# Designing a nanobody against ribonuclease VapC

The target is ribonuclease VapC from Candidatus Daviesbacteria, possibly a single domain of it.

Target sequence: MEIALDTNIFILAYDKKTPKGDIARKLLQKNKESNTRIFISVIVIEEFLVRIYKQELEKDILKYEDFITAGGFITVVEVNRQIARTAAKLRAEYSSLRTPDAIHLATAIVSGAKLFITTDKRIPKNIKGLKVIVLSKTN

Starting nanobody, numbered sequentially along the chain: QVQLVESGGGLVQAGGSLRLSCAASGSISNANLVGWYRQAPGKQRELVAAILPGDVIIYADSVKGRFTLSRDNAKNTVYLQMNSLKPEDTAVYYCNVFPRVDYWGQGTQVTVSS

Co-folded model of the target and the binder:
């Protein structure tokens, strides 16, 4: 089954001090071991690298991008017109949905992912054709 | 086509335990989402516990520490061990294997009396 992840999964996997971080790391490791197809929007890289620049770790910026892509295991999807149209439709249907989340969800849909995993409780759980799973704070 | 049968529900006093079973007619891949859901009268169906792709187990906050999800691949069966049951756990419990199963079964009734 093809799955999609938002940026928070990678942020949590990077942060070693929380129980939710342990779940995120296990999710990435076990799905790599099982050859699960994982799709992410290219904006995941942008959103994650903000943290790296703030921590003044940019000397190794490509190493941190490689962490996200898992050495090419994870498929990074660019934002094209089809994704933009799909994101617009989602925002029309879910008025509280902001553009970055709409692009993550649209990327999942257009890539054929069946499952979208997030930590954001505000993400709609009733999107047709896409199962949304929210990791709780205490998992 | 995989068929699922829920069982193990019943009436139990608060503080008691029940073990729910979800028997599948065929093998369940670790690439599937296997989950237990519940629906109380007048409420929407909610996720209780799931095995995510890659065999990562998660729980709803309301049941964490009290419920344990496990599977037996030899028997094609998934179990939900429910301990320290509360009246708020009263519901019909359903299992599902996403995306292979696109329907909900009859479920199994769990009733927790005070």
């Amino acid at each position: 089954m093809e799955i999609a992840l938002d940026t928070n999964i990678f942020i949590l996997a990077y942060d070693k001090k929380t129980p939710k971080g342990d779940i995120a790391r296990k999710l990435l490791q076990k799905n790599k071991e099982s050859n699960t197809r994982i799709f992410i929007s290219v904006i995941v890289i942008e959103e994650f690298l903000v943290r790296i620049y703030k921590q003044e770790l940019e000397k190794d910026i490509l190493k941190y991008e490689d962490f996200i892509t898992a050495g090419g295991f994870i498929t990074v999807v660019e934002v094209n017109r089809q994704i933009a149209r799909t994101a617009a439709k989602l925002r029309a249907e879910y008025s509280s949905l902001r553009t970055p989340d709409a692009i993550h969800l649209a990327t999942a849909i257009v890539s054929g992912a069946k499952l979208f995993i997030t930590t954001d409780k505000r993400i709609p759980k009733n999107i047709k054709g896409l199962k949304v799973i929210v990791l709780s704070k205490t998992n | 086509q995989v068929q699922l049968v829920e069982s193990g529900g019943g009436l139990v006093q608060a503080g008691g335990s029940l073990r729910l079973s979800c028997a599948a007619s065929g093998s369940i891949s670790n690439a599937n989402l296997v989950g237990w859901y519940r629906q109380a009268p007048g409420k929407q169906r909610e996720l209780v516990a799931a095995i995510l792709p890659g065999d990562v187990i998660i729980y709803a906050d309301s049941v964490k520490g009290r419920f344990t999800l496990s599977r037996d691949n030899a028997k094609n069966t998934v179990y939900l061990q429910m301990n320290s049951l509360k009246p708020e756990d009263t519901a019909v419990y359903y299992c599902n294997v996403f995306p292979r199963v696109d329907y909900w079964g009859q479920g199994t009734q769990v009733t927790v009396s005070s």

All structures and binding effects here are computed, not measured.

## Design 1: A31Y

The nanobody's A31, in CDR1, only grazes the target's M1. Is binding lost with A31Y?

Prediction: Yes, binding declines sharply.

The model no longer places the nanobody with confidence, so there are no new contacts to inspect. Tyrosine may be too bulky for this spot. The starting sequence remains the baseline.

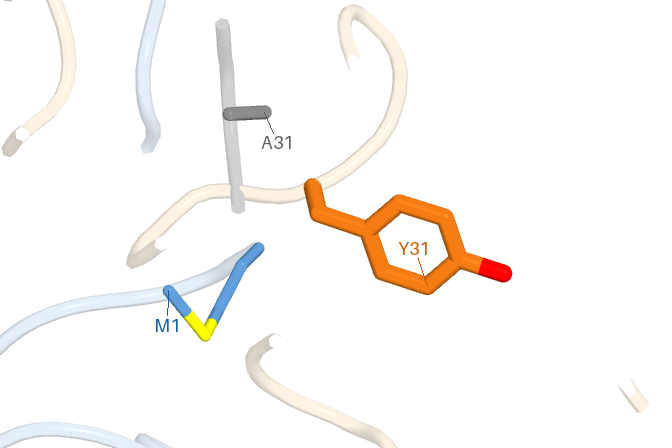
A31Y overlaid on the earlier pose near target M1, with the old side chain gray, the new one orange and target residues blue. Only one of the repeated predictions is pictured each time, with dashes for its possible hydrogen bonds; only those that persist from model to model count as bonds in the text.

## Design 2: P53I

In CDR2, P53 rests against the target's M1 and L115, and its backbone hydrogen-bonds to target N31. What's the likely effect of P53I?

Prediction: Likely a large loss in binding.

No dependable pose emerges. Isoleucine is also hydrophobic, but it lacks the ring that restrains proline's backbone and may shape this loop. The replacement is dropped.

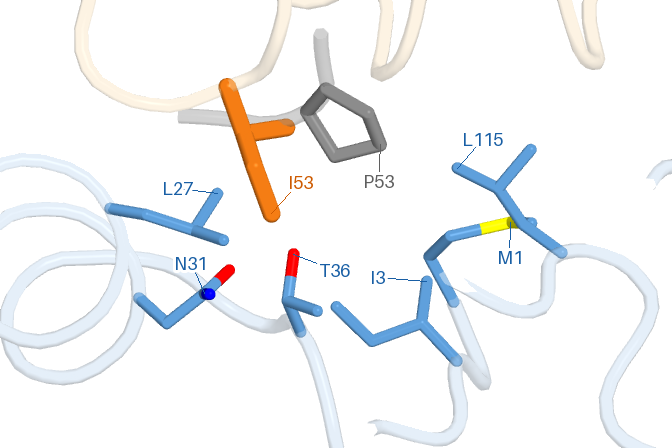
P53I with target M1, I3, L27, N31, T36 and L115.

## Design 3: F98H

F98, in CDR3, lies against the target's M1, K114 and K131. Is F98H a help, a hindrance or neither for binding?

Prediction: A major hindrance.

The pose becomes uncertain. Histidine's smaller, more polar ring is probably a poor partner for methionine and the hydrocarbon stems of the lysines. The baseline stands.

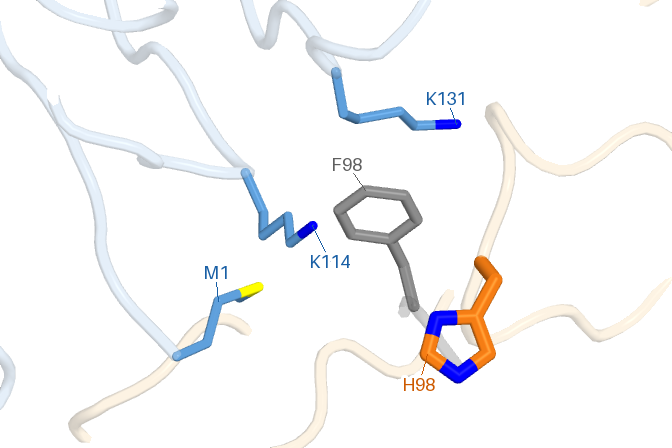
F98H overlaid on the earlier pose, beside target M1, K114 and K131.

## Design 4: F98Y

This replacement adds a hydroxyl to the same ring, which contacts target M1, K114 and K131. Does F98Y cost us anything in binding?

Prediction: No, it gains binding.

Y98 keeps all those contacts and adds a hydrogen bond to the backbone of target K114. Tyrosine seems to preserve the useful nonpolar surface while reaching a polar partner. This design becomes the baseline.

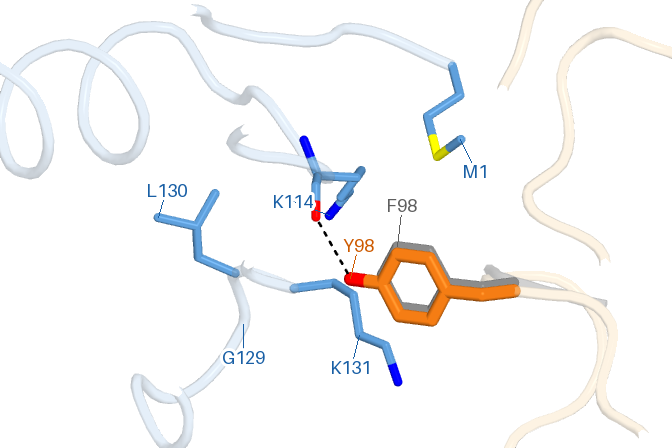
F98Y with target M1, K114, G129, L130 and K131.

## Design 5: D55T

The nanobody's D55, in CDR2, has no lasting contact with the target. Is binding lost with D55T?

Prediction: Yes, binding declines.

T55 brushes target N31, but P53 loses its backbone hydrogen bond to that residue. V56 also leaves target K30, and Y98 leaves target M1. Aspartate often favors tight turns, so it may be supporting the loop's shape. D55 stays.

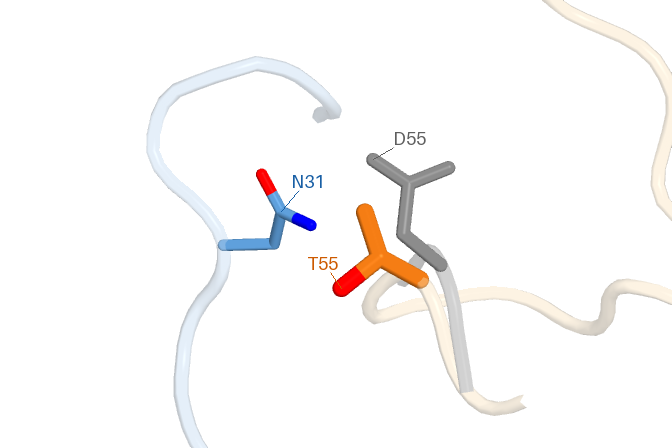
D55T near target N31.

## Design 6: N32A and P53I

In CDR1, N32 lightly touches target M1, while P53 in CDR2 meets target M1, L115 and N31. What's the likely effect of N32A and P53I together?

Prediction: Likely a loss in binding.

A32 settles against M1, and I53 contacts target I3 and T36 in place of proline's partners. The nanobody's N96 gains a hydrogen bond and D102 a salt bridge, both to target K131. However, V56 loses target K30, and Y98 and P99 lose M1. The trade appears unfavorable, though this pair alone cannot separate the two replacements. The baseline is unchanged.

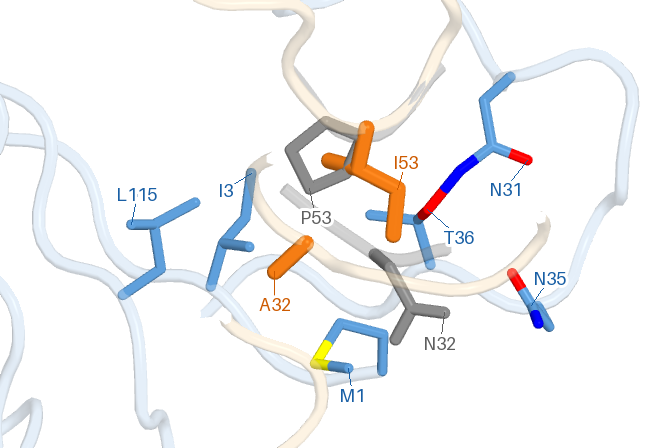
N32A and P53I with target M1, I3, N31, N35, T36 and L115.

## Design 7: Y98K and P99L

Y98 contacts target M1, K114 and K131 and hydrogen-bonds to the K114 backbone. Its CDR3 neighbor P99 rests on M1. What's the verdict on Y98K with P99L: help, hindrance or neither?

Prediction: A severe hindrance.

The complex has no reliable pose. Trading a ring for a positive charge between two target lysines is a plausible cause, but P99L may contribute. Neither is kept.

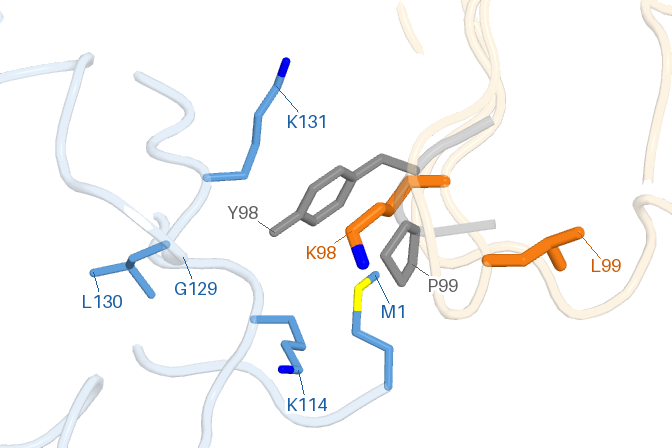
Y98K and P99L overlaid on the earlier pose, with target M1, K114, G129, L130 and K131.

## Design 8: P53I with Y98 in place

Here P53, whose partners are target M1, L115 and N31, is replaced alone in the Y98 baseline. Does P53I cost us anything in binding?

Prediction: Yes, some binding is lost.

I53 only skims target I3, L27, N31 and S34. Nanobody N32, L52 and N96 pick up contacts with target M1, I133 and K131 respectively, while V56 loses target K30 and P99 loses M1. Isoleucine again seems unable to sit where proline does, and it is enough to cause a predicted loss without N32A. P53 stays.

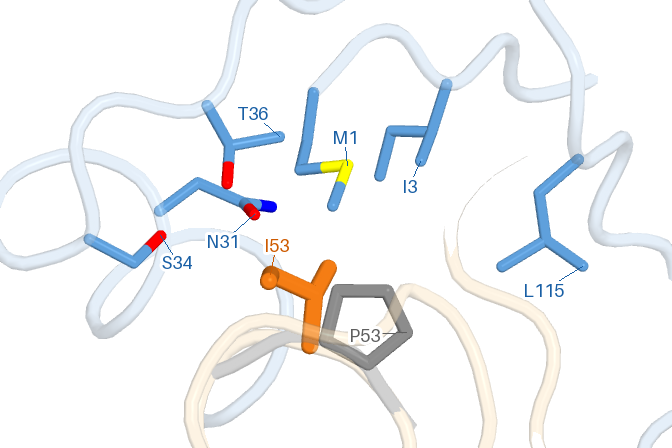
P53I with target M1, I3, N31, S34, T36 and L115.

## Design 9: L52I

L52, in CDR2, makes glancing contact with a hydrophobic patch formed by target L27, I117, I133 and L135. Is binding lost with L52I?

Prediction: No, it's essentially preserved.

I52 presses against target L27 and L115. Nanobody N32 gains contacts with target M1 and K114 and a hydrogen bond to the E2 backbone. In exchange, L33 loses target K131, and Y98 loses M1 and its hydrogen bond to K114. The changes appear to cancel, and the baseline keeps L52.

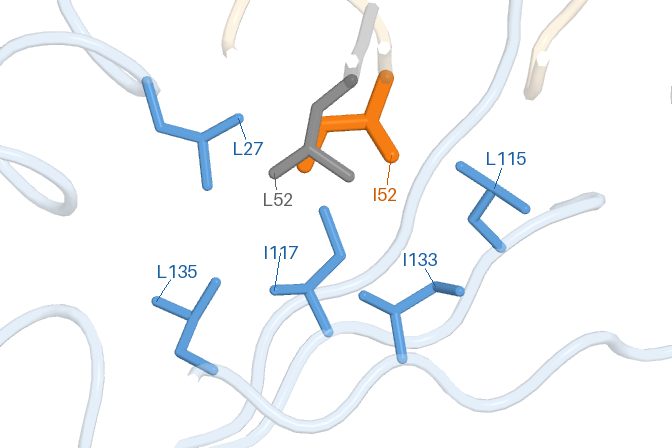
L52I with target L27, L115, I117, I133 and L135.

## Design 10: S29R and N32A

Both positions are in CDR1, where S29 has no persistent target contact and N32 just reaches target M1. What's the likely effect of S29R with N32A?

Prediction: Likely a gain in binding.

A32 nestles against target M1, K114 and L115, while R29 finds no regular partner. N96 gains a hydrogen bond to target K131, Y98 trades M1 for L115, and P99 loses M1. A small nonpolar side chain at 32 may let the surfaces close up, but neither replacement is tested alone, so the credit is unresolved. Both enter the baseline.

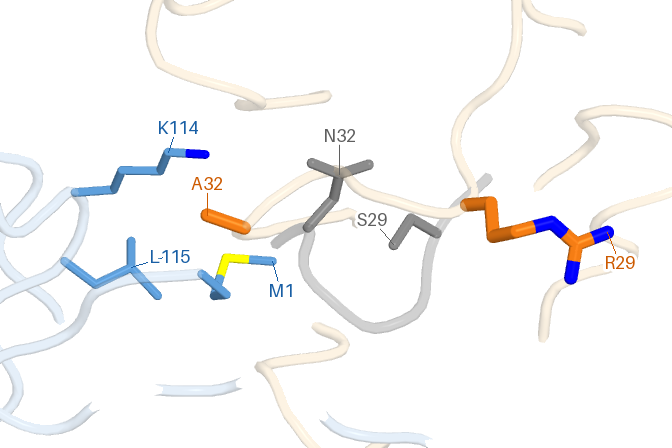
S29R and N32A, shown with target M1, K114 and L115.

## Design 11: P53I with the revised CDR1

In the baseline carrying R29 and A32, P53 sits against target M1 and L115. Does P53I help binding here, hinder it or do neither?

Prediction: It is a large hindrance.

The nanobody shifts on the target, leaving I53 in faint contact with target L27 and T36. V56 gains target I23 and D61 forms a salt bridge with target K121, but A32 loses L115. Isoleucine fares worse in every background tried, which suggests that proline's shape matters beyond its hydrophobicity. The baseline holds.

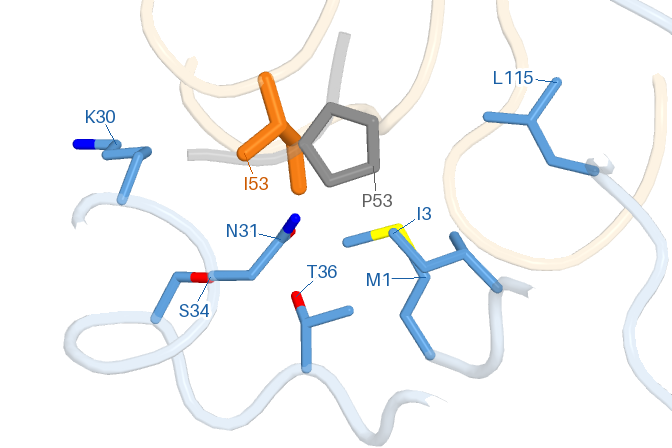
P53I with target M1, I3, K30, N31, S34, T36 and L115.

## Design 12: R100V

R100, in CDR3, leans on target K114. Does R100V cost us anything in binding?

Prediction: No real cost; binding holds.

V100 makes no sustained target contact, so the arginine's contribution was probably small, perhaps offset by repulsion between positive charges. With no clear gain, the baseline retains R100.

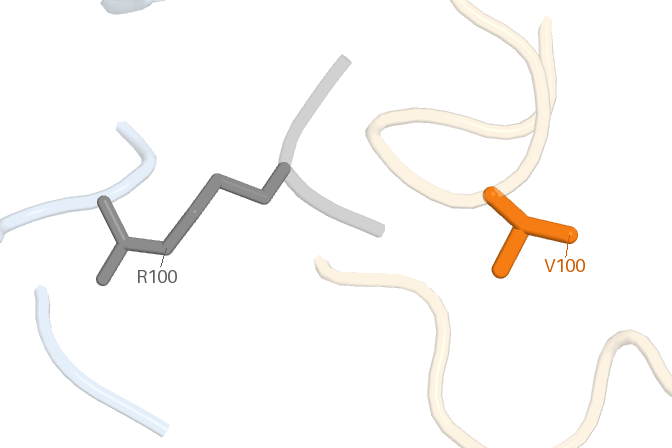
R100V with the previous nanobody overlaid on the new pose, and no target residue close enough to draw.

## Design 13: Y59R and Y98F

Y59, in CDR2, grazes target K20. Y98 lies against target K114, L115 and K131 and hydrogen-bonds to the K114 backbone. Is binding lost with Y59R and Y98F?

Prediction: Yes, binding declines.

F98 keeps the packing but loses the hydrogen bond. R59's backbone bonds to target S136, and nanobody D61 gains a bond to the target K137 backbone. The missing hydroxyl fits the earlier preference for tyrosine, although Y59R could share responsibility. Both tyrosines stay.

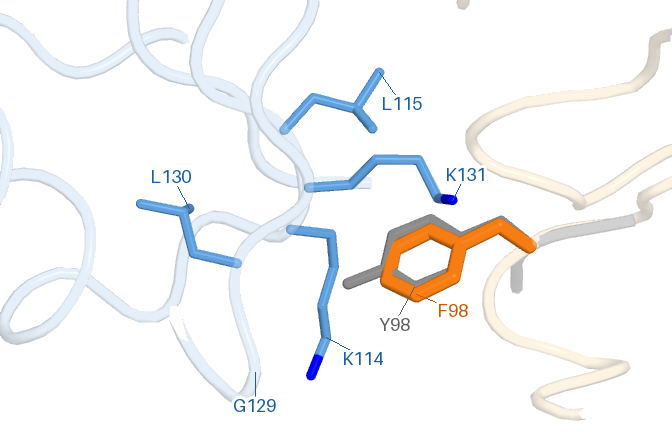
Y98F with target K114, L115, G129, L130 and K131.

## Design 14: Y98A

Alanine removes the whole ring of Y98, which spans target K114, L115 and K131 and bonds to the K114 backbone. What's the likely effect of Y98A?

Prediction: Likely a large loss in binding.

No trustworthy pose remains. A methyl group presumably cannot cover this surface, and together with the histidine result this points to a need for a large, mostly nonpolar ring. Y98 is retained.

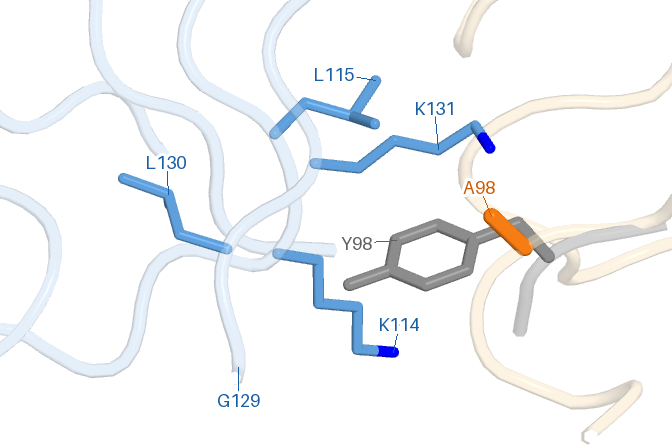
Y98A overlaid on the earlier pose, with target K114, L115, G129, L130 and K131.

## Design 15: P99K

By now P99, in CDR3, only brushes target K114. What's the verdict on P99K: help, hindrance or neither for binding?

Prediction: A help.

K99 touches K114 just as lightly, while nanobody K64, in the framework, regains a hydrogen bond to the target T138 backbone. The local contacts don't explain the predicted gain, though removing proline may let CDR3 relax. This design becomes the baseline.

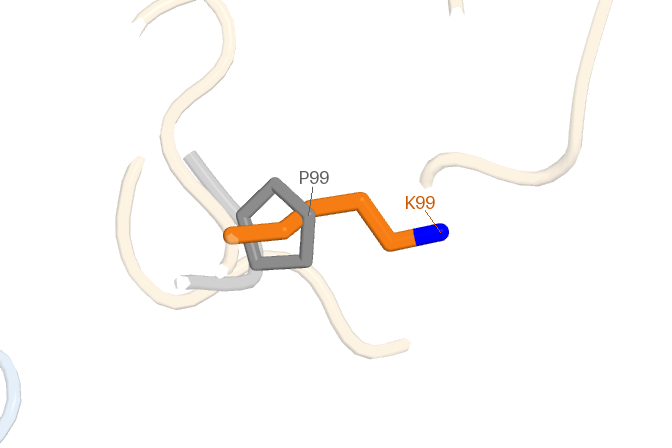
P99K, with no target residue near enough to be drawn.

## Design 16: A32S

A32, in CDR1, fits against target M1, K114 and L115. Does A32S cost us anything in binding?

Prediction: Yes, some binding is lost.

S32 keeps M1 and L115 but loses K114, and nanobody K64 loses its bond to the target T138 backbone. A hydroxyl is probably unwelcome against this largely nonpolar surface. The baseline keeps A32.

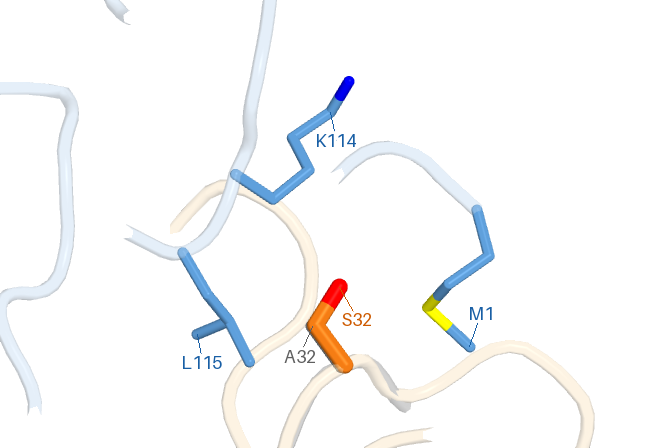
A32S with target M1, K114 and L115.

## The final design

The best design is design 15, carrying S29R, N32A, F98Y and P99K. Its predicted binding is far better than that of the starting nanobody, and its interface is modelled with confidence.

Final sequence: QVQLVESGGGLVQAGGSLRLSCAASGSIRNAALVGWYRQAPGKQRELVAAILPGDVIIYADSVKGRFTLSRDNAKNTVYLQMNSLKPEDTAVYYCNVYKRVDYWGQGTQVTVSS

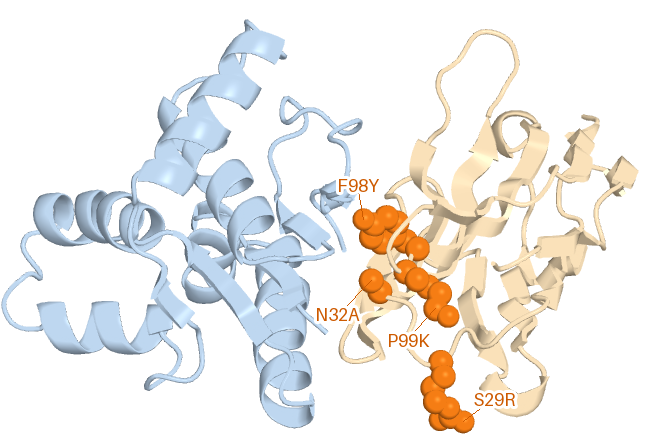
The final complex, with the target pale blue, the nanobody pale orange and the changed side chains as orange spheres.

## What this target wants from a binder

The predictions favor close, mostly nonpolar packing around target M1, K114, L115 and K131. Nanobody position 98 does best with tyrosine, followed by phenylalanine. Tyrosine's hydrogen bond to K114 is absent from the final model, so it may not fully explain that preference. Position 32 favors something small and nonpolar, with alanine ahead of serine, and position 53 favors proline over isoleucine.

Other modelled contacts are mostly untested by replacement. Hydrophobic L33, L52, V56 and I58 on the nanobody cover target I133, L135 and the helix from I23 to K30. The backbones of P53 and G54 bond to target N31. Nanobody Y37, N96 and D102 meet target K131 through packing, a hydrogen bond and a salt bridge, while the Y59 backbone and the polar D61 and K64 hold the target's tail at S136 and T138.

There is some freedom at nanobody positions 52 and 100, and lysine is favored over proline at 99. The predictions argue against tyrosine's bulk at 31, isoleucine at 53, threonine at 55, serine at 32 and, especially, giving up the large aromatic ring at 98.